# Mutating a minibinder against an actinomycete core-binding domain

How does a small helical protein hold on to a surface that is mostly charge and backbone? The site on this target, a core-binding (CB) domain-containing protein from Actinomycetes, mixes carboxylates with arginines, glycines and a little hydrophobic surface. Water solvates such groups well, so a binder has to compensate for the water it displaces while keeping like charges apart.

Target sequence: MQLLNLDKITLGMPGAWAGFLRDWDRTLRAGNYPETTRYNYLLAVAQLARYLGDRGPGGEEGTQDPVNVTKPQIEAFQAWMISSRSASTAVNKHKAMQQFFKWLAVDEGEIDRSPMEHVKQPRTSQKL

Starting minibinder, 71 residues: MRRLTKEEAREVRRLRGRARRFRLDGIGTQAEYDAGNARLAELFAIRGWTYDPDNPALLDSFVAFVRAEEA

Predicted complex (target, then binder):
Amino acid sequence: MQLLNLDKITLGMPGAWAGFLRDWDRTLRAGNYPETTRYNYLLAVAQLARYLGDRGPGGEEGTQDPVNVTKPQIEAFQAWMISSRSASTAVNKHKAMQQFFKWLAVDEGEIDRSPMEHVKQPRTSQKL
Amino acid sequence: MRRLTKEEAREVRRLRGRARRFRLDGIGTQAEYDAGNARLAELFAIRGWTYDPDNPALLDSFVAFVRAEEA
């Protein structure tokens, strides 16, 4: 059995989110990305989708469709991940989101520019 | 024959992705799929190409052609 089960990752998602994640996996497969990388990328973006849905029904732009995700929404997810998990975990999610929204903007033409464009990577503790 | 604008080239990529998701995953409606194919035919015609919705490889070739012109 494969580590990556896309039906499980996308279970209960709004159709637009699930559809883009399925299509992104096809793109990553065509680029010969290993299963572990594809799993980590898809799961991270699915966690963003679930985070946005858990904020409540309606009213938030990206909740139903990734093309409407905004910078403040990404920053809220990133802050939540830092506080609830770790800065290191948030860095990994940041990388995945950066690749996904770049694909959505550049390769798929669905958005004008990535909402990640000016989102800073989480700072890790590196004090002397 | 003029070249596609940046916005038209982006539209080709967007319509390709939407057509693929409809065919493979059933995302969207038949009406949206038909309208997208009609629009792709118009964009192809700008460069003298004839669009065939039953040939996805042709659409990939057109995207590559448009990108090569932008280089």
């Amino acid at each position: 059995m494969q580590l990556l089960n896309l039906d499980k990752i996308t279970l209960g998602m709004p159709g637009a989110w699930a559809g883009f994640l399925r299509d992104w996996d096809r793109t990553l497969r065509a680029g010969n990305y290993p299963e572990t990388t594809r799993y980590n990328y898809l799961l991270a973006v699915a966690q963003l989708a679930r985070y946005l849905g858990d904020r409540g029904p309606g009213g938030e732009e990206g909740t139903q469709d990734p093309v409407n995700v905004t910078k403040p929404q990404i920053e809220a997810f990133q802050a939540w991940m830092i506080s609830s998990r770790s800065a290191s975990t948030a860095v990994n999610k940041h990388k995945a989101m950066q690749q996904f929204f770049k694909w959505l903007a550049v390769d798929e033409g669905e958005i004008d520019r990535s909402p990640m464009e000016h989102v800073k990577q989480p700072r890790t503790s590196q004090k002397l | 024959m003029r070249r596609l604008t940046k916005e038209e080239a982006r539209e080709v990529r967007r319509l390709r992705g939407r057509a693929r998701r409809f065919r493979l995953d059933g995302i969207g409606t038949q009406a949206e799929y038909d309208a997208g194919n009609a629009r792709l035919a118009e964009l192809f015609a700008i460069r003298g190409w004839t669009y065939d919705p039953d040939n996805p490889a042709l659409l990939d070739s057109f995207v590559a052609f448009v990108r090569a012109e932008e280089a």

The structures and binding outcomes here are all computed predictions, not measurements.

The starting binder lays its first helix along the site. Its Arg10, Arg18, Arg20 and Arg21 pair with target carboxylates, while Arg13 and Arg14 hydrogen-bond to target backbone. Binder Leu24 and Asp25 meet target Arg26, Ile27 in the following loop rests on target Gly19, and Arg67 reaches from the third helix to target Asp107. Each set of mutations is made on the best design so far and is kept only if it improves the prediction. Residues belong to the binder unless marked as the target's.

## Arg16Lys + Leu24Glu

Our calculations indicate that Arg16Lys + Leu24Glu strongly disfavors complex formation. In the first helix, Lys16 loses the arginine's glancing contact with target Asp107, Glu24 trades packing against target Arg26 for a salt bridge to it, and Arg21 gains packing on target Gly19. These contacts do not explain so large a setback.

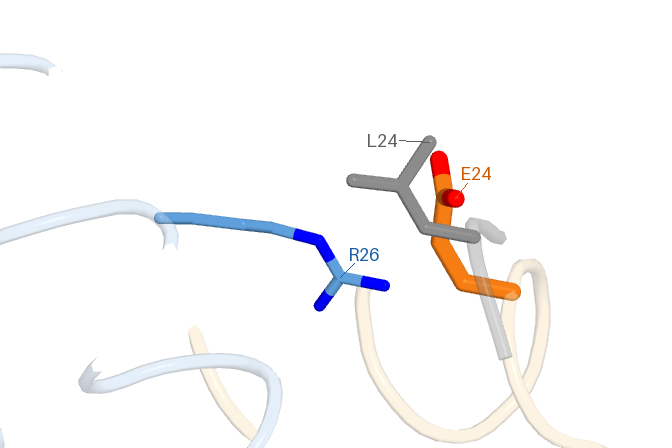
Leu24Glu beside target Arg26, with the old side chain gray, the new one orange and target residues blue. Throughout, dashed lines are the polar contacts of just the one model drawn; the text follows the consensus of the predictions, so the two can differ.

## Arg16Gln + Arg20Tyr

The Arg16Gln + Arg20Tyr variant shows much poorer predicted binding, and the model cannot place it reliably. Arg16 only grazes the target in the starting design, but Arg20 bridges to target Asp23 and Glu108. A neutral tyrosine cannot keep those ion pairs, which may contribute.

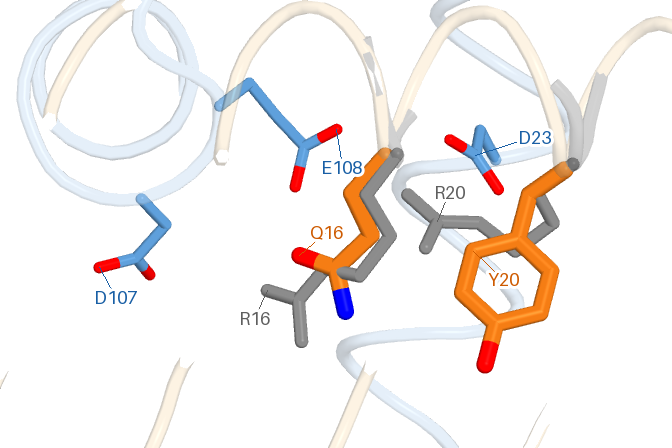
Arg20Tyr and Arg16Gln overlaid on the earlier pose, with target Asp23, Asp107 and Glu108.

## Arg21Tyr + Leu24Asp

The Arg21Tyr + Leu24Asp variant is predicted to be a far weaker binder than the best design so far. Its placement is uncertain. Arg21 normally lies against target Phe20 and pairs with target Asp23, Glu108 and Glu110. Removing that cation while replacing Leu24 with an acid probably suits this acidic patch badly.

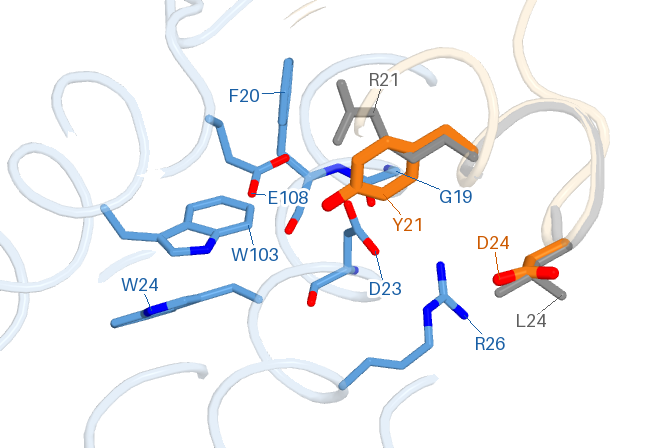
Arg21Tyr and Leu24Asp overlaid on the earlier pose, with target Phe20, Asp23, Arg26 and Glu108.

## Arg21Asn + Asp25Asn

With Arg21Asn + Asp25Asn, modelled binding is greatly diminished, and no dependable complex emerges. Short, neutral amides can reproduce neither the salt bridges of Arg21 nor the one between Asp25 and target Arg26. Either loss could matter.

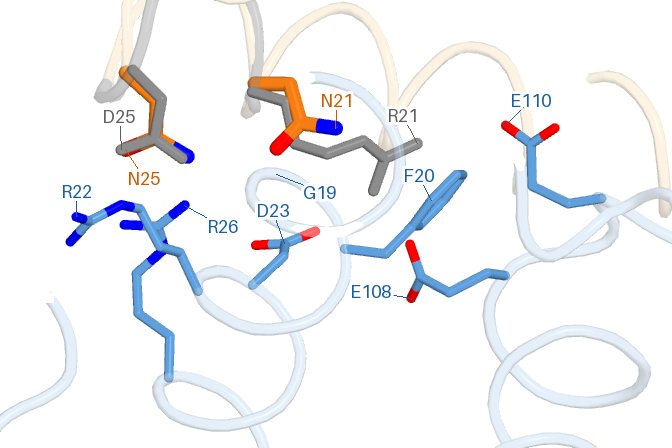
Arg21Asn and Asp25Asn overlaid on the earlier pose, with target Asp23, Arg26, Glu108 and Glu110.

## Arg20Tyr + Asp25Thr

Once Arg20Tyr + Asp25Thr is in the sequence, affinity is expected to be much lower. The pair removes the charges that meet target Asp23 and Glu108 from position 20 and target Arg26 from position 25. That is a plausible cause, though the new pose is too uncertain to inspect.

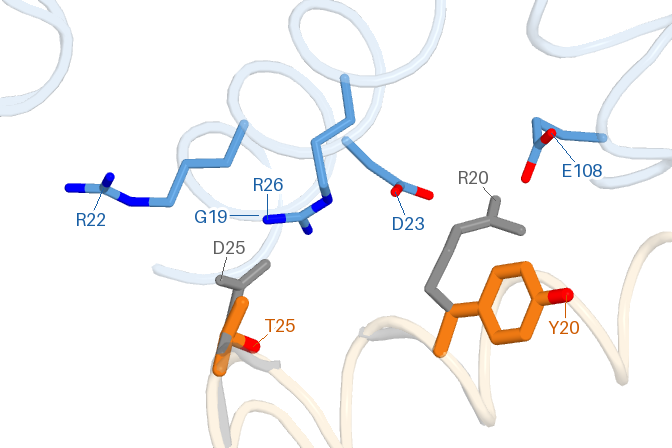
Arg20Tyr and Asp25Thr overlaid on the earlier pose, with target Asp23, Arg26 and Glu108.

## Arg14Phe + Arg21Ala

Arg14Phe + Arg21Ala sends predicted binding sharply down, leaving no convincing pose. Arg14 ordinarily hydrogen-bonds to the backbone of target Glu108 and Gly109 and leans on target Glu110. A phenyl ring has no hydrogen-bond donor, and alanine at 21 leaves the target's acids without their partner, so both mutations may cost something.

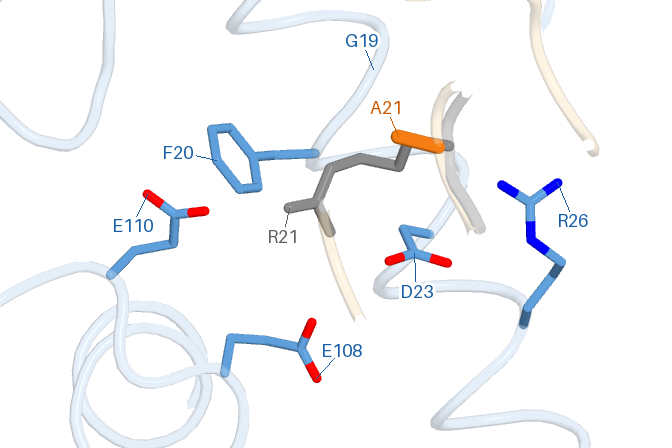
Arg21Ala overlaid on the earlier pose, with target Phe20, Asp23, Glu108 and Glu110.

## Arg16Met + Leu24His

Our calculations indicate that Arg16Met + Leu24His makes complex formation much less favorable. Neither new side chain keeps a steady hold, and target Arg26 loses both the Leu24 packing and the Asp25 salt bridge. Arg13 gains a hydrogen bond to the backbone of target Asp107, and Arg21 and Ile27 settle on target Gly19 and Gly15 respectively, but this apparently does not compensate.

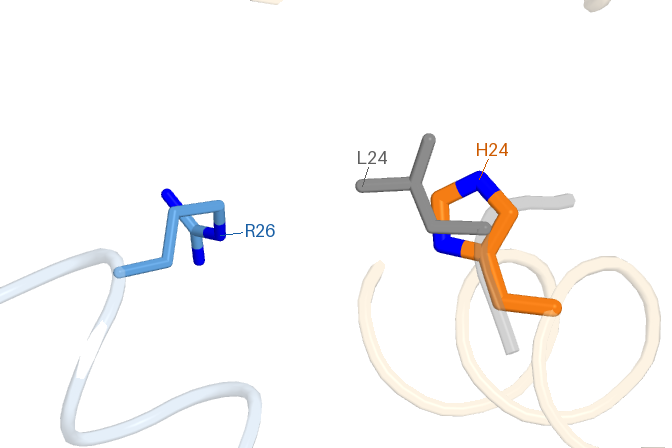
Leu24His beside target Arg26.

## Arg10Leu + Arg14Asn + Leu24Gln

The Arg10Leu + Arg14Asn + Leu24Gln variant shows far poorer computed binding, with no trustworthy placement. It gives up the Arg10 salt bridge to target Asp112, shortens the side chain lying on target Glu110, and puts an amide where leucine meets target Arg26. These effects cannot be separated, and the starting design remains the best so far.

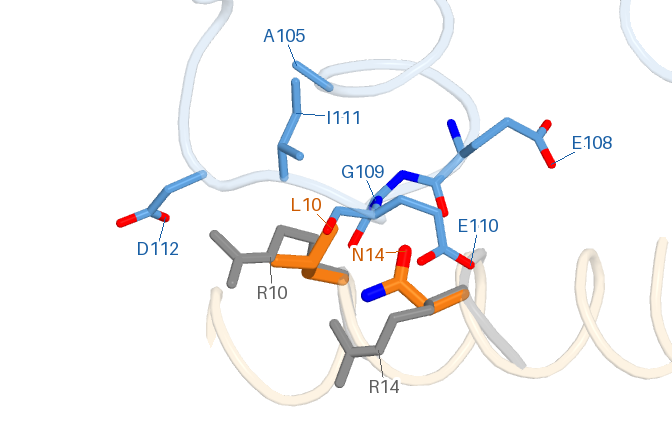
Arg14Asn and Arg10Leu overlaid on the earlier pose, with target Glu108, Gly109, Glu110 and Asp112.

## Leu24Glu + Asp25Tyr + Ile27Asn

The Leu24Glu + Asp25Tyr + Ile27Asn variant is predicted to be a stronger binder than the best design so far. Position 25 gives up its salt bridge to target Arg26, and the tyrosine instead lies across target Gly19, Arg22 and Asp23, hydrogen-bonding to the last. In the loop, Asn27 exchanges packing on target Gly19 for a hydrogen bond to the backbone of target Gly15. Arg21 also closes onto target Gly19.

Glycine leaves an open patch on a helix, and covering it with a ring while satisfying nearby polar groups plausibly explains the gain, although no mutation is tested alone. There are apparent costs too: Glu24 sits near the like charge of target Asp23, Arg20 loses its bridge to target Glu108, and Arg67 loses its hydrogen bond to the backbone of target Val106. All three mutations are carried forward.

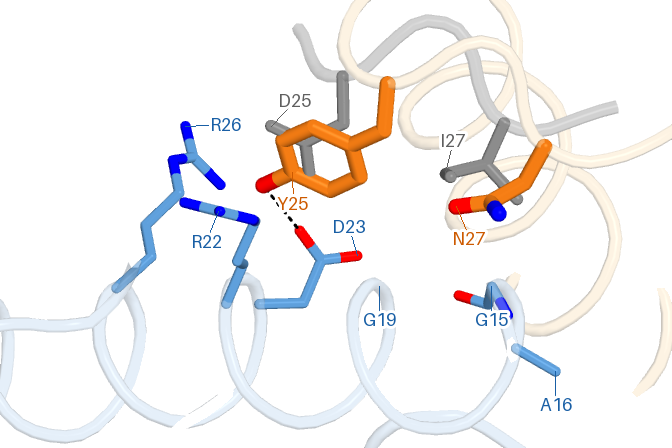
Asp25Tyr and Ile27Asn with target Gly15, Gly19, Arg22, Asp23 and Arg26.

## Arg20Met + Arg21Lys + Arg67Met

With Arg20Met + Arg21Lys + Arg67Met, predicted binding is severely diminished and the pose becomes unreliable. Met20 should relieve the repulsion from target Arg26, but Met67 cannot form an ion pair with target Asp107. Lys21 keeps its charge, yet its ammonium group may not span several carboxylates as a broad guanidinium does.

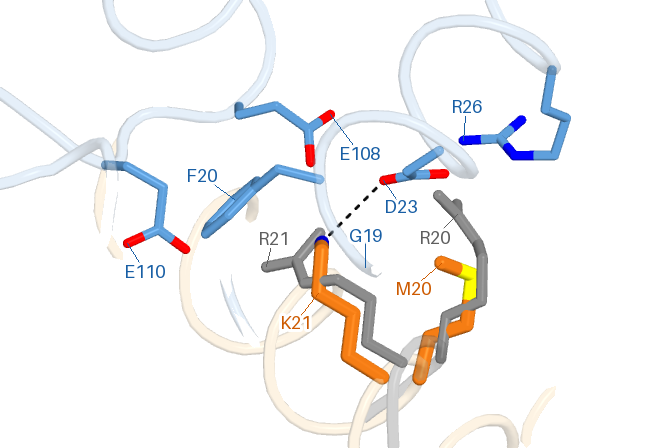
Arg21Lys and Arg20Met with target Asp23, Arg26, Glu108 and Glu110.

## Arg10Pro + Arg20His

Once Arg10Pro + Arg20His is in the sequence, affinity is expected to be higher. Where Arg20 holds a positive charge close to target Arg26, His20 packs against that residue and hydrogen-bonds to target Asp23. A compact, mostly neutral imidazole may well suit a spot between opposite charges.

Pro10 surrenders the salt bridge to target Asp112 and only brushes target Glu108 and Gly109. Its contacts suggest no benefit, and proline usually strains a helix, so it could be either a contributor or a passenger. Both mutations are carried forward.

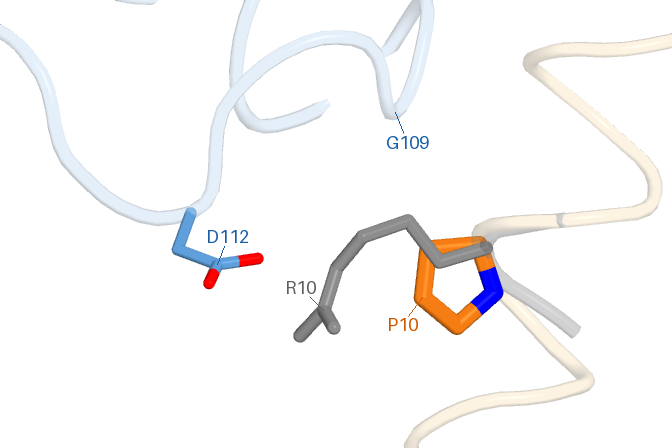
Arg10Pro beside target Gly109 and Asp112.

## Arg13Asn + Arg67Asn

Arg13Asn + Arg67Asn takes computed binding far below the best design so far. Arg13 hydrogen-bonds to the backbone of target Val106 and lies along target Asp107 and Glu108, which Asn13 hardly reaches. Asn67 loses the salt bridge to target Asp107. The amides seem too short for this end of the site, even though Arg16 now bridges to target Glu108, at the price of approaching target Arg26, and His20 gains a hydrogen bond to that same arginine.

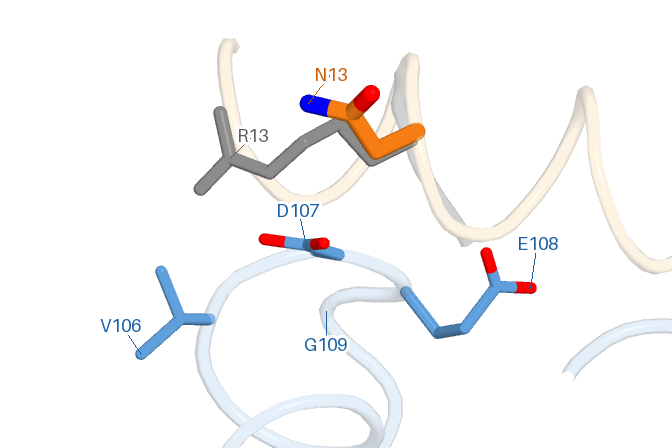
Arg13Asn with target Val106, Asp107, Glu108 and Gly109.

## Arg13Gln + Arg21Lys + Arg67Pro

Our calculations indicate that Arg13Gln + Arg21Lys + Arg67Pro heavily disfavors the complex, whose geometry is left in doubt. Arginines serving target Val106, Asp107 and the acids around target Glu108 disappear together, and proline may also distort the third helix.

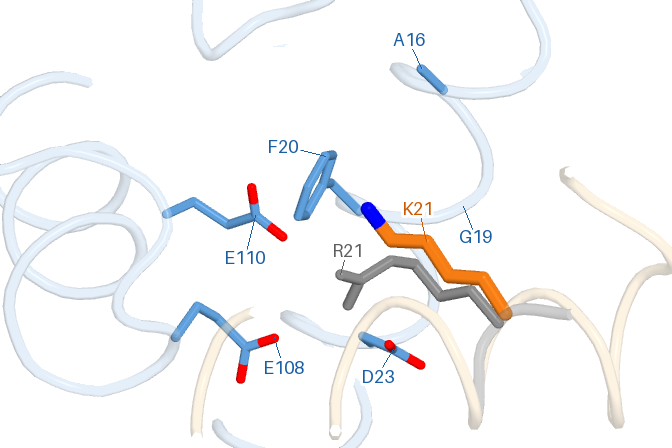
Arg21Lys overlaid on the earlier pose, with target Phe20, Asp23, Glu108 and Glu110.

## Pro10Arg + Arg16Lys + Tyr25Glu

The Pro10Arg + Arg16Lys + Tyr25Glu variant shows much poorer modelled binding and no settled pose. Pro10 and Arg16 touch the target only lightly, so the most evident chemical cost is replacing the Tyr25 ring with a carboxylate beside target Asp23. The other mutations may still share the blame.

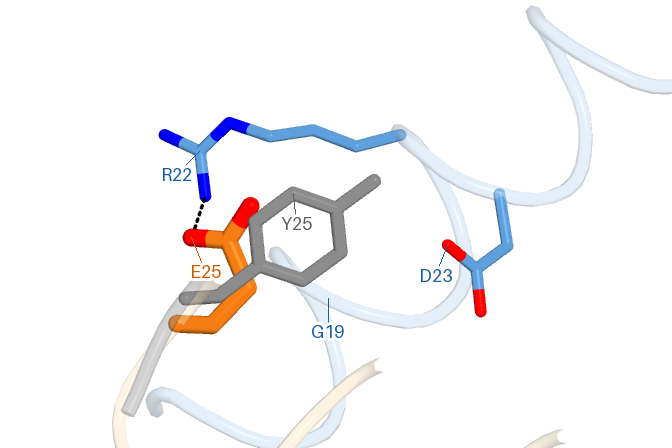
Tyr25Glu with target Gly19, Arg22 and Asp23.

## Pro10Arg + Asn27Gly

The Pro10Arg + Asn27Gly variant is predicted to bind far more weakly than the best design so far, and it cannot be positioned with confidence. Glycine removes the side chain from the residue that hydrogen-bonds to target Gly15, and may loosen the loop. Restoring Arg10, formerly paired with target Asp112, brings no rescue and might itself be unfavorable here.

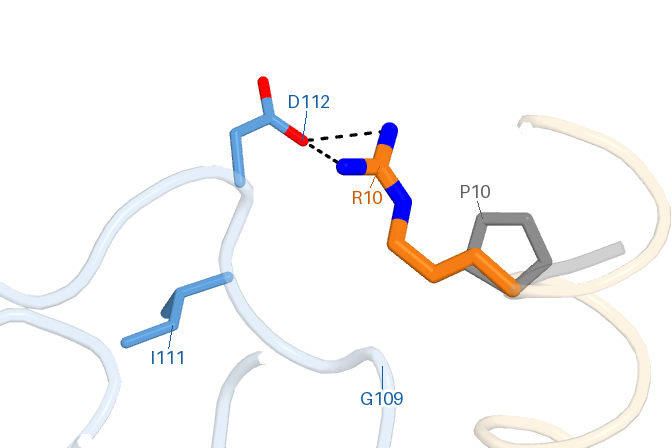
Pro10Arg with target Gly109, Ile111 and Asp112.

## Pro10Asn + Arg13Pro

With Pro10Asn + Arg13Pro, predicted binding is diminished. Asn10, like the proline, remains marginal, skimming target Gly109. Pro13 loses the hydrogen bond to target Val106 and most of the packing on target Asp107 and Glu108, while Arg67 swaps its salt bridge with target Asp107 for a hydrogen bond to that residue's backbone. A looser grip on the end of this target helix is the likely cost.

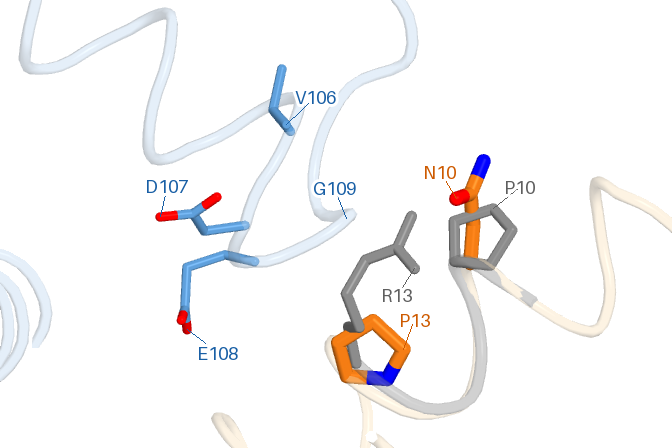
Arg13Pro and Pro10Asn with target Val106, Asp107, Glu108 and Gly109.

## Arg16Val + Arg67Tyr

Once Arg16Val + Arg67Tyr is in place, expected affinity is much lower, and the model finds no credible arrangement. Tyrosine cannot replace the ion pair between Arg67 and target Asp107. Arg16 merely grazes that aspartate, but its charge may help at a distance, and valine is a poorer helix former.

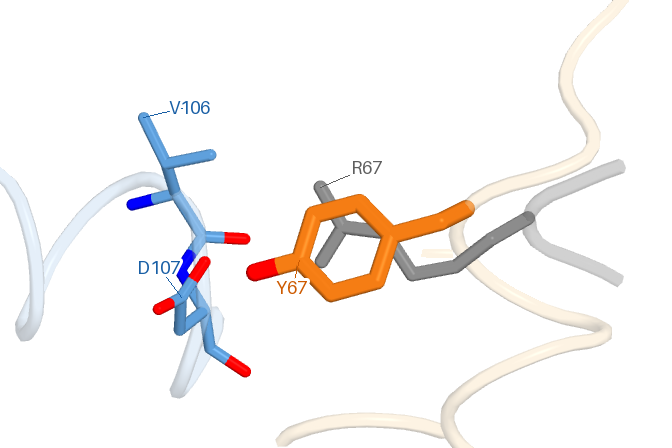
Arg67Tyr overlaid on the earlier pose, with target Val106 and Asp107.

## His20Arg + Arg21Val

His20Arg + Arg21Val brings predicted binding steeply down from the best design so far, with an unresolved pose. Valine has neither the reach nor the charge to pair with target Asp23, Glu108 and Glu110. An arginine next door at 20 apparently cannot stand in, and may revive the repulsion from target Arg26.

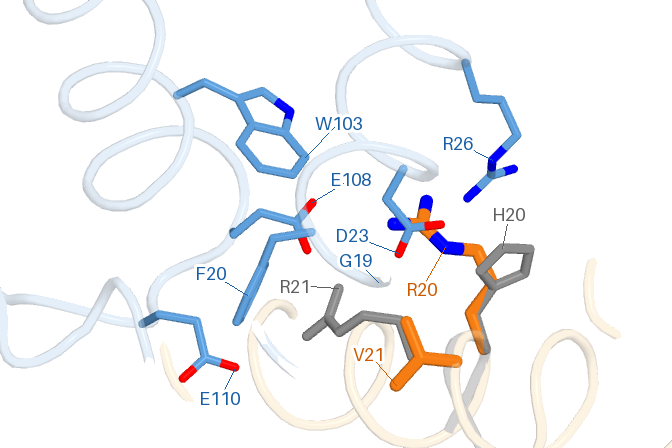
Arg21Val and His20Arg overlaid on the earlier pose, with target Asp23, Arg26, Glu108 and Glu110.

## The final design and what this target wants

The best design overall carries Arg10Pro + Arg20His + Leu24Glu + Asp25Tyr + Ile27Asn. It is predicted to bind far better than the start, with a confidently modelled interface.

Final sequence: MRRLTKEEAPEVRRLRGRAHRFREYGNGTQAEYDAGNARLAELFAIRGWTYDPDNPALLDSFVAFVRAEEA

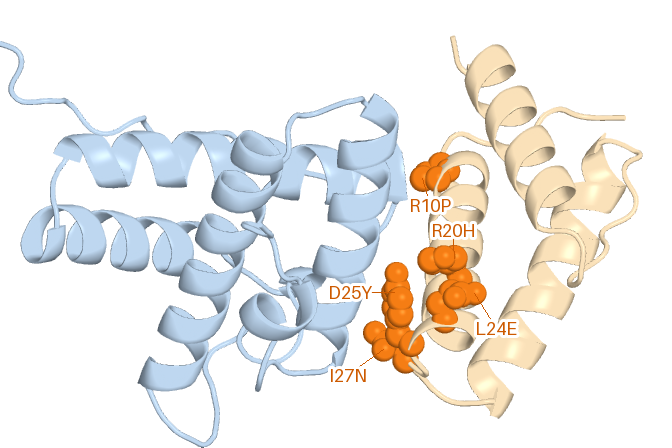
The final complex, with the target pale blue, the binder pale orange and side chains that differ from the start as orange spheres.

The predictions favor long, positively charged side chains facing the target's acids. Arg21 sits among target Asp23, Glu108 and Glu110, Arg18 and Arg67 pair with target Glu110 and Asp107 respectively, and Arg13 and Arg14 hold the target backbone between Val106 and Gly109. Every design that replaces Arg21 fares much worse, even with lysine, although each carries other mutations too.

Along the target helix running from Gly15 to Arg26, the predictions favor neutral side chains that can hydrogen-bond: a compact histidine at 20 between target Asp23 and Arg26, a tyrosine at 25 over target Gly19, and an asparagine at 27 against the target backbone. Pro10 and Glu24 accompany these gains without a clear contribution of their own.

The predictions argue against shortening or neutralizing the arginines at 13, 14, 21 and 67, returning an acid to 25, or stripping the side chain from 27. Designs with tyrosine at 20 or any replacement of Arg16 also fare poorly, though always with other mutations alongside. A salt bridge alone is a poor guide here, since both favored steps give up ion pairs at the edge of the site while keeping those of Arg21 at its center.